User: The target is a peptidase from Pseudomonas, possibly just one domain of it, and the binder is a nanobody.

Target sequence: MSLKKPNQQLRRDLKAIASNLEESCIDLGKLSEKLSDADAIALMGLVGTLYEEADRLVSYADEVKAGQINRNKPE

Starting nanobody: QLQLVESGGGLVQAGGSMRLSCAASRNIDRPYTGWHRQAPGKQRELVAKILIRSIFYADSVKGRFTISRDNTKNTVYLQMNSLKVEDTAVYYCAAVVNSRSGLYWGQGTQVTVSS

The two are predicted to dock like this:
Amino acid sequence: MSLKKPNQQLRRDLKAIASNLEESCIDLGKLSEKLSDADAIALMGLVGTLYEEADRLVSYADEVKAGQINRNKPE
Amino acid sequence: QLQLVESGGGLVQAGGSMRLSCAASRNIDRPYTGWHRQAPGKQRELVAKILIRSIFYADSVKGRFTISRDNTKNTVYLQMNSLKVEDTAVYYCAAVVNSRSGLYWGQGTQVTVSS
């Protein structure tokens, strides 16, 4: 069964947000090169958490595709 | 929980080479991984690190040591060439996964460089 239009858009939005988070993490990694070792390690902890959030958003997008999450609002 | 296990240490003659391995219990390919060392009577110091895509080396090892990562094996390596007596230390693998868990350390592996 193909996805209804609101669910197609929801899936695309979730993936786009995850991609934006991943791009931000790359930029934060570049900035961390200017930090002391301790501050860079702490920042990489936060980056790791952001990567986990991006992975969760991709997982939610997969659940939308599988019909496990649905948006009922019209477009 | 992340577990880190170092291997590959031992006794080596000055000028020789040695490769250390750090096996991780799960994927560590995104944030931070690194090698640190502690010589007798000294504080633990950074040797080499991978920060996402960037690699850094301490000045004392530049050109002699190479850090690398095999993400399919969840393993970080340290290739040590042109070893000197002053490289004698316990070498520790370190990693960061997220902000909740902090820094993980392995148990360490002894490297002894004899003249």

What is the site like?

Model: It is a helical surface where the target's hydrophobic I26, M44, L46 and Y51 and small G45 and G48 lie among acidic E33, D37, E52 and D55. All three nanobody CDR loops reach it. Every structure and binding effect here is inferred by computation, not observed. Numbering runs sequentially along each chain, without an antibody scheme.

User: Each round is compared with the parent sequence, the best design so far. What does R53E do?

Model: The binder's R53, in CDR2, rests against target I26. With glutamate there, predicted binding is stronger, and R53E enters the parent sequence. E53 only grazes I26, so the contacts don't explain why reversing the charge helps.

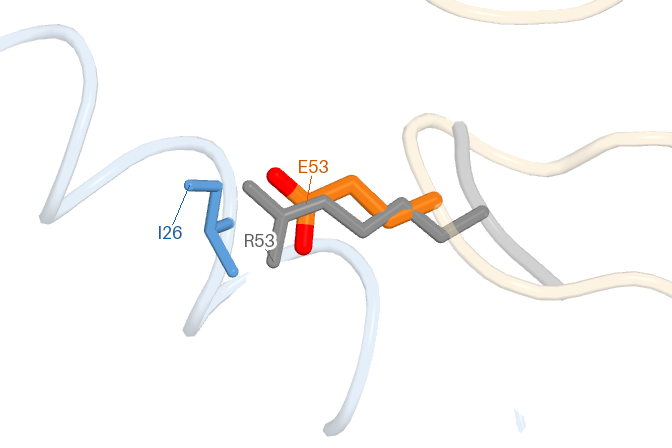
R53E beside target I26, with the old side chain in gray, the new one in orange and the target in blue. These views use one predicted model apiece and draw its polar contacts as dashes; the text follows the consensus of the predictions, so the two can differ.

User: What about R30K?

Model: In CDR1, binder R30 forms salt bridges with target E22 and D55 and leans on Y51. The modelled interaction is about the same with lysine, so R30 stays. K30 keeps the Y51 contact but loses both bridges, while binder K49 gains one with target D37, which may offset the loss.

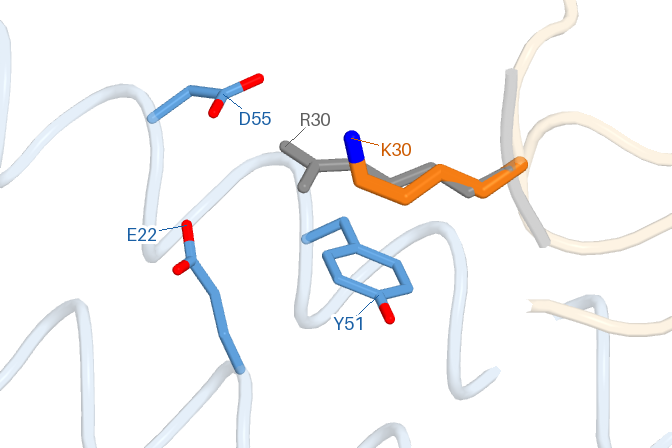
R30K with target E22, Y51 and D55.

User: How does S54N fare?

Model: The binder's S54, in CDR2, hydrogen-bonds to target E33. Predicted binding hardly changes, and the parent sequence keeps serine. N54 only brushes E33, but binder Y32 picks up target I41 and binder K49 pairs with target D37. These gains may balance the missing hydrogen bond.

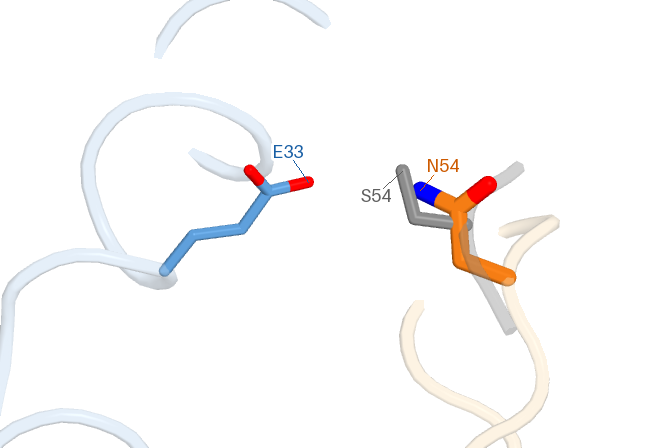
S54N beside target E33.

User: And V97Y?

Model: Binder V97, in CDR3, makes only glancing contact with target G48, T49 and E52. The tyrosine variant is predicted to bind more weakly and is set aside. Y97 merely skims G48 and E52, and the binder's neighbouring V96 loses its contact with target M44. The large ring may disturb the loop while adding little packing of its own.

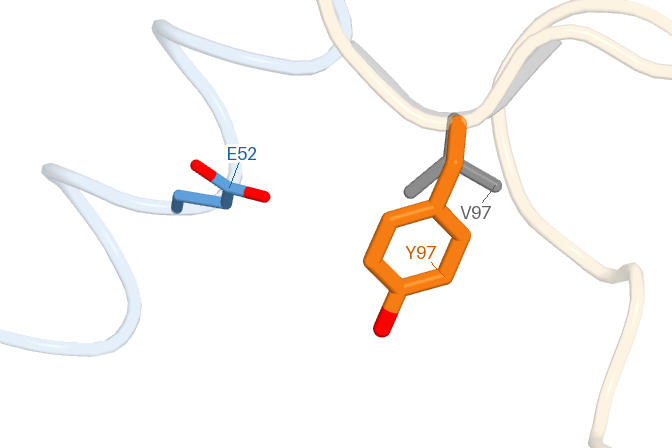
V97Y beside target E52.

User: What happens with I52L?

Model: The binder's I52, in CDR2, sits against a hydrophobic patch of target I26, M44 and Y51. Leucine leaves predicted binding about level, so it isn't carried forward. L52 retains only Y51, and binder V96 loses M44. Meanwhile, binder Y32, K49 and N98 gain contacts with target I41, D37 and T49, respectively. The differently branched side chain seems to redistribute contacts without a net benefit.

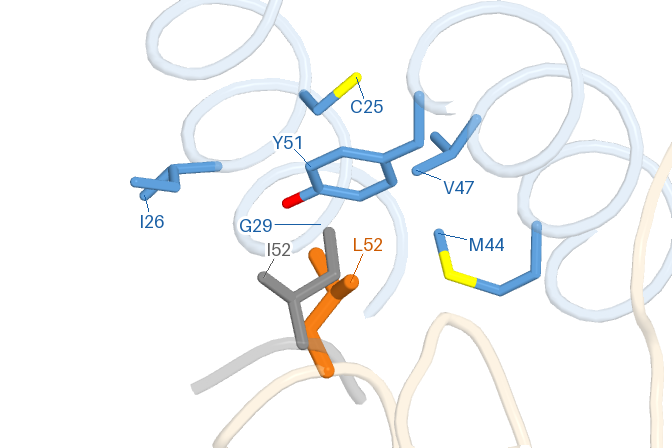
I52L among target C25, I26, G29, M44, V47 and Y51.

User: What does S99T do?

Model: Binder S99, in CDR3, lies against target G45 and L46. It makes a backbone-to-backbone hydrogen bond with G45, and both backbone and side-chain hydrogen bonds to target T49. The modelled interaction gets weaker with threonine, so serine remains. T99 makes all the same contacts, which leaves the result unexplained. One possibility is that a branch so near the backbone fits poorly this close to the helix.

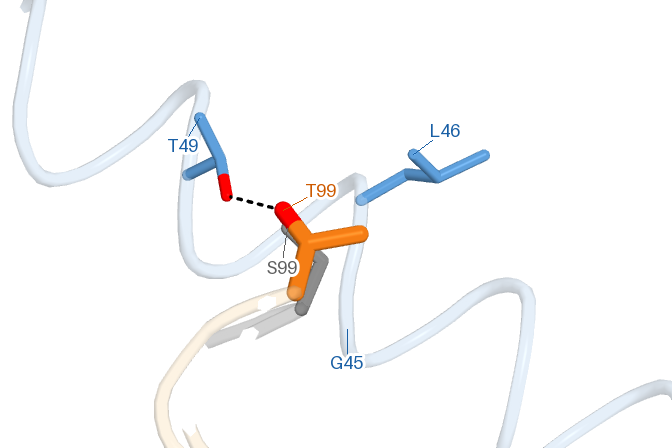
S99T with target G45, L46 and T49.

User: How about I52Y?

Model: Binder I52 still meets target I26, M44 and Y51. Predicted binding is far weaker with tyrosine, and the edit is dropped. No reliable arrangement of the complex emerges, so its contacts are unknown. Since leucine is tolerated, a plausible reading is that the patch accepts aliphatic side chains but lacks room for a bulky ring with a polar tip.

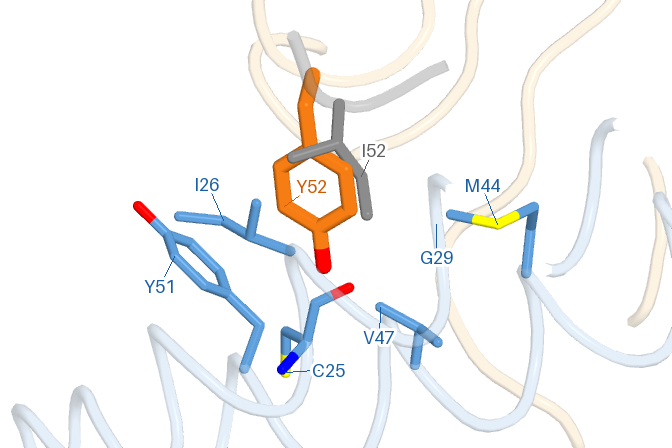
I52Y with target C25, I26, G29, M44, V47 and Y51.

User: What comes of L51P?

Model: The binder's L51, in CDR2, touches target M44. The proline variant is predicted to bind about as tightly, and the parent sequence stays as it is. P51 has only faint contact with target S32 and M44. Proline restricts the backbone and reaches less far, so its tolerance suggests that leucine's packing is not essential in this parent sequence.

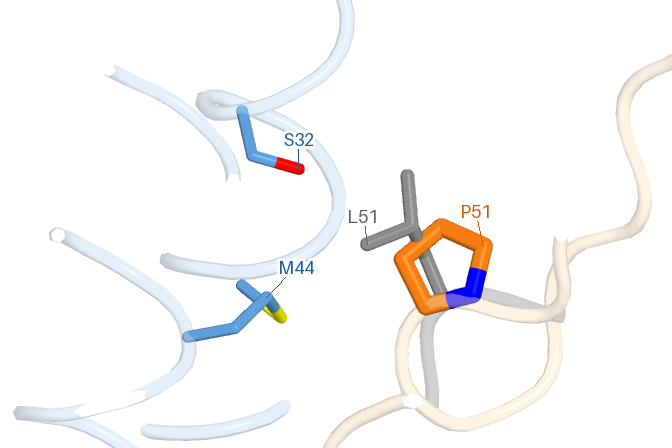
L51P with target S32 and M44.

User: And V96I?

Model: Binder V96, in CDR3, also rests on target M44. There is little change in predicted binding, so valine is kept. The longer I96 reaches target I41 as well as M44, but binder Y32 loses its own M44 contact. This looks like one hydrophobic contact traded for another.

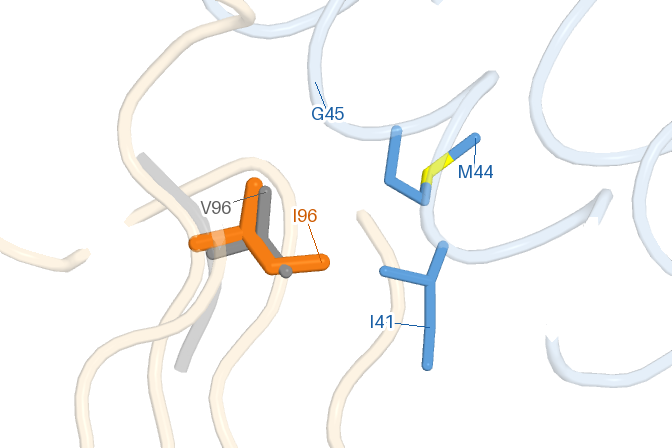
V96I with target I41, M44 and G45.

User: What does F56Y do?

Model: The binder's F56, in CDR2, lies against target E33. The modelled interaction holds about steady, and the edit is not adopted. Y56 has no consistent contact with the target, while binder N98 gains one with target T49. That suggests the ring's contact with E33 is worth little or is easily compensated.

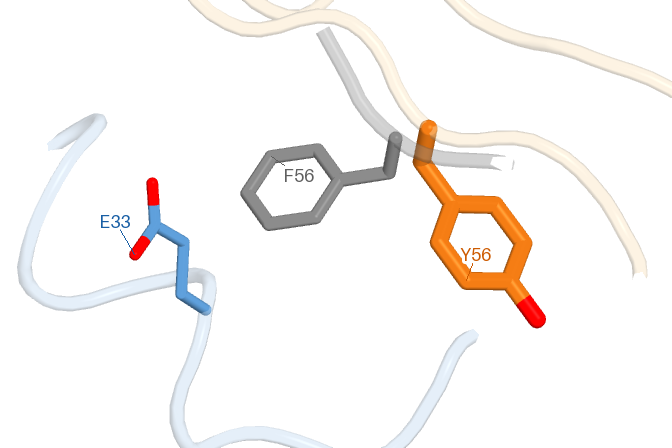
F56Y beside target E33.

User: How does N98E fare?

Model: Binder N98, in CDR3, sits against target E52 and hydrogen-bonds to it. With glutamate, the nanobody is predicted to bind far more weakly, so N98 stays. The variant cannot be placed on the target with confidence, leaving only chemistry to suggest a reason. Asparagine's amide can donate a hydrogen bond to E52, whereas a charged glutamate cannot and would probably repel it.

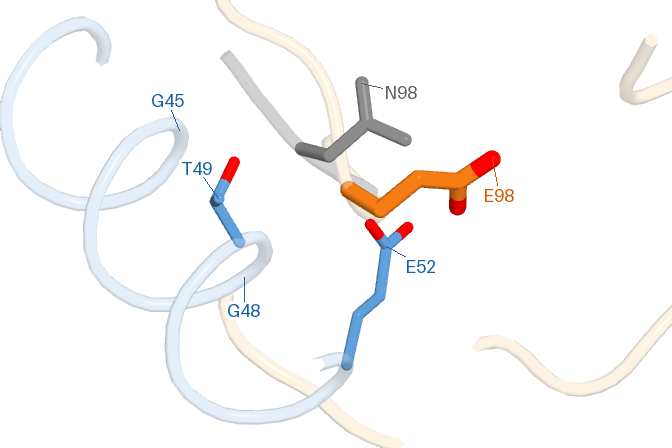
N98E laid onto the parent sequence's pose, with target G45, G48, T49 and E52.

User: What about S99Q?

Model: Binder S99 touches target G45 and L46 and hydrogen-bonds with G45 and T49. Predicted binding is essentially unchanged, and serine is retained. Q99 preserves the packing and the backbone hydrogen bonds, and it rests against T49 in place of the side-chain bond. The serine hydroxyl therefore seems dispensable. Glutamine is larger than threonine but unbranched near the backbone, so shape may matter more than size here.

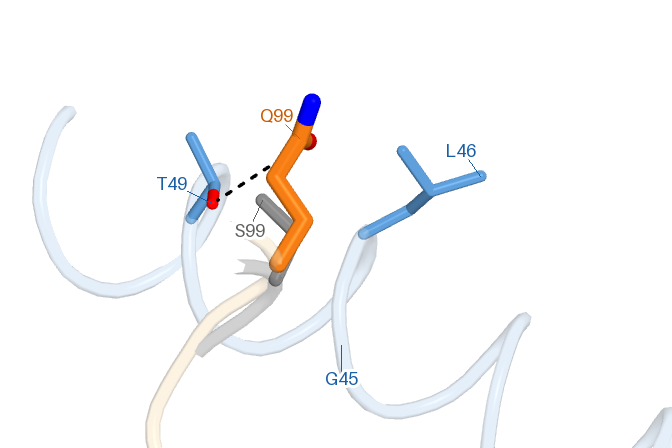
S99Q with target G45, L46 and T49.

User: What happens with F56V?

Model: The ring of binder F56 contacts target E33. With valine, the modelled interaction gets stronger, and F56V joins R53E in the parent sequence. V56 still touches E33, and the contact changes lie elsewhere. Binder Y32 and framework residue H36 gain hydrogen bonds to target D37, Y32 also meets target I41, and binder V96 loses target M44. A smaller side chain may let the nanobody settle in a way that neither aromatic ring allows.

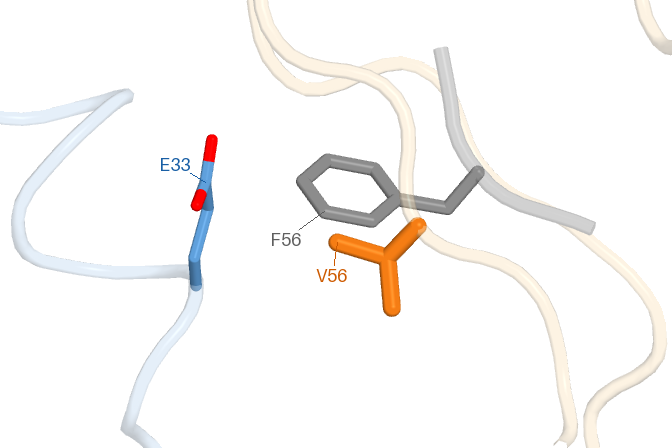
F56V beside target E33.

User: And I52V?

Model: In this parent sequence, binder I52 contacts target C25, I26, M44 and Y51. The valine variant is predicted to bind more tightly and becomes the parent sequence. V52 keeps C25, I26 and Y51 and exchanges M44 for target G29, which binder L51 now touches too. Glycine has no side chain, so trimming a carbon may let the loop approach the helix there. That fits the same-sized leucine changing little and the larger tyrosine faring much worse.

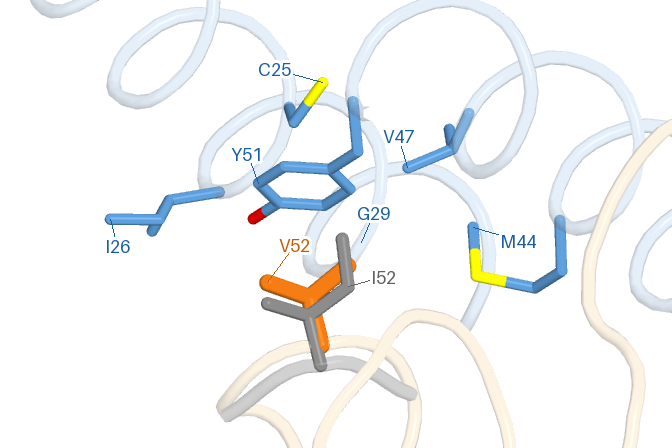
I52V among target C25, I26, G29, M44, V47 and Y51.

User: What does S99Q do in this parent sequence?

Model: Binder S99 has the same contacts with target G45, L46 and T49 as before. Again predicted binding is about the same, and serine stays. This time Q99 reproduces the whole set, including the side-chain hydrogen bond to T49. Its flexible arm and polar amide apparently stand in for serine without adding anything.

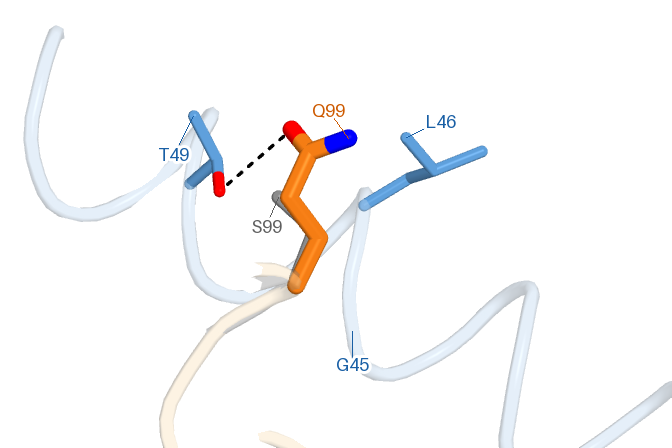
S99Q beside target G45, L46 and T49.

User: How about S54T?

Model: Binder S54 both touches target E33 and hydrogen-bonds to it. Threonine makes no appreciable difference to the modelled interaction, so the parent sequence stands. T54 stays against E33 without the hydrogen bond, binder L51 loses its E33 contact, and binder R30 gains a salt bridge with target E22. As with asparagine, a gain elsewhere may cover the local loss.

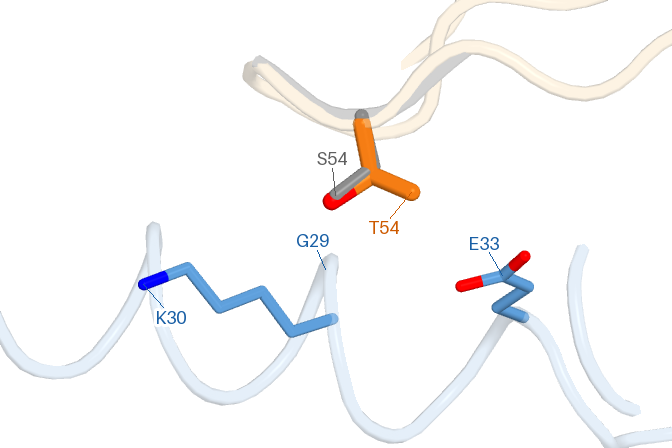
S54T with target G29, K30 and E33.

User: Which design ranks highest overall?

Model: It is R53E+F56V+I52V, with all its edits in CDR2, and its predicted binding is far stronger than the starting nanobody's.

Final sequence: QLQLVESGGGLVQAGGSMRLSCAASRNIDRPYTGWHRQAPGKQRELVAKILVESIVYADSVKGRFTISRDNTKNTVYLQMNSLKVEDTAVYYCAAVVNSRSGLYWGQGTQVTVSS

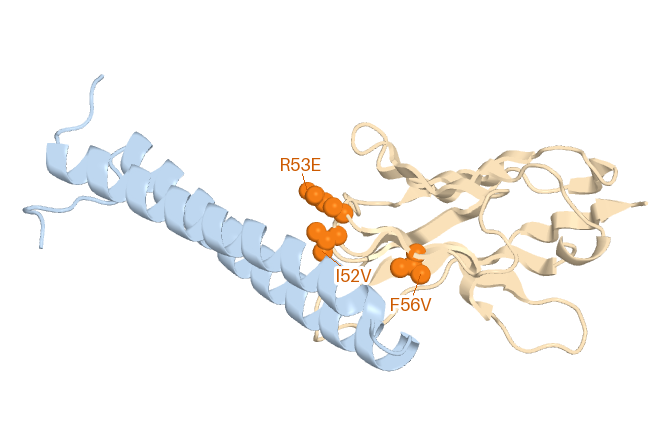
The whole final complex, with the target in pale blue, the binder in pale orange and the side chains of R53E+F56V+I52V as orange spheres.

User: What does this target want from a binder?

Model: The predictions favor close hydrophobic packing on the helices, with polar partners for the surrounding acids. In the confidently modelled final interface, binder P31, Y32 and L51 gather around target M44, binder V52 meets target C25, I26, G29 and Y51, and binder S99 hydrogen-bonds with target G45 and T49. Binder R30, K49 and R100 form salt bridges with target D55, D37 and E52, respectively, while binder S54 and N98 hydrogen-bond to target E33 and E52.

On the binder, the predictions favor compact valines at 52 and 56, a neutral hydrogen-bond donor such as asparagine at 98, and serine or glutamine at 99. They also prefer glutamate to arginine at 53, for unclear reasons. Positions 30, 51, 54 and 96 tolerate the edits tried without benefit. The predictions argue against tyrosine at 97 and threonine at 99, and most strongly against a bulky tyrosine at 52 or a glutamate at 98 facing the target's E52.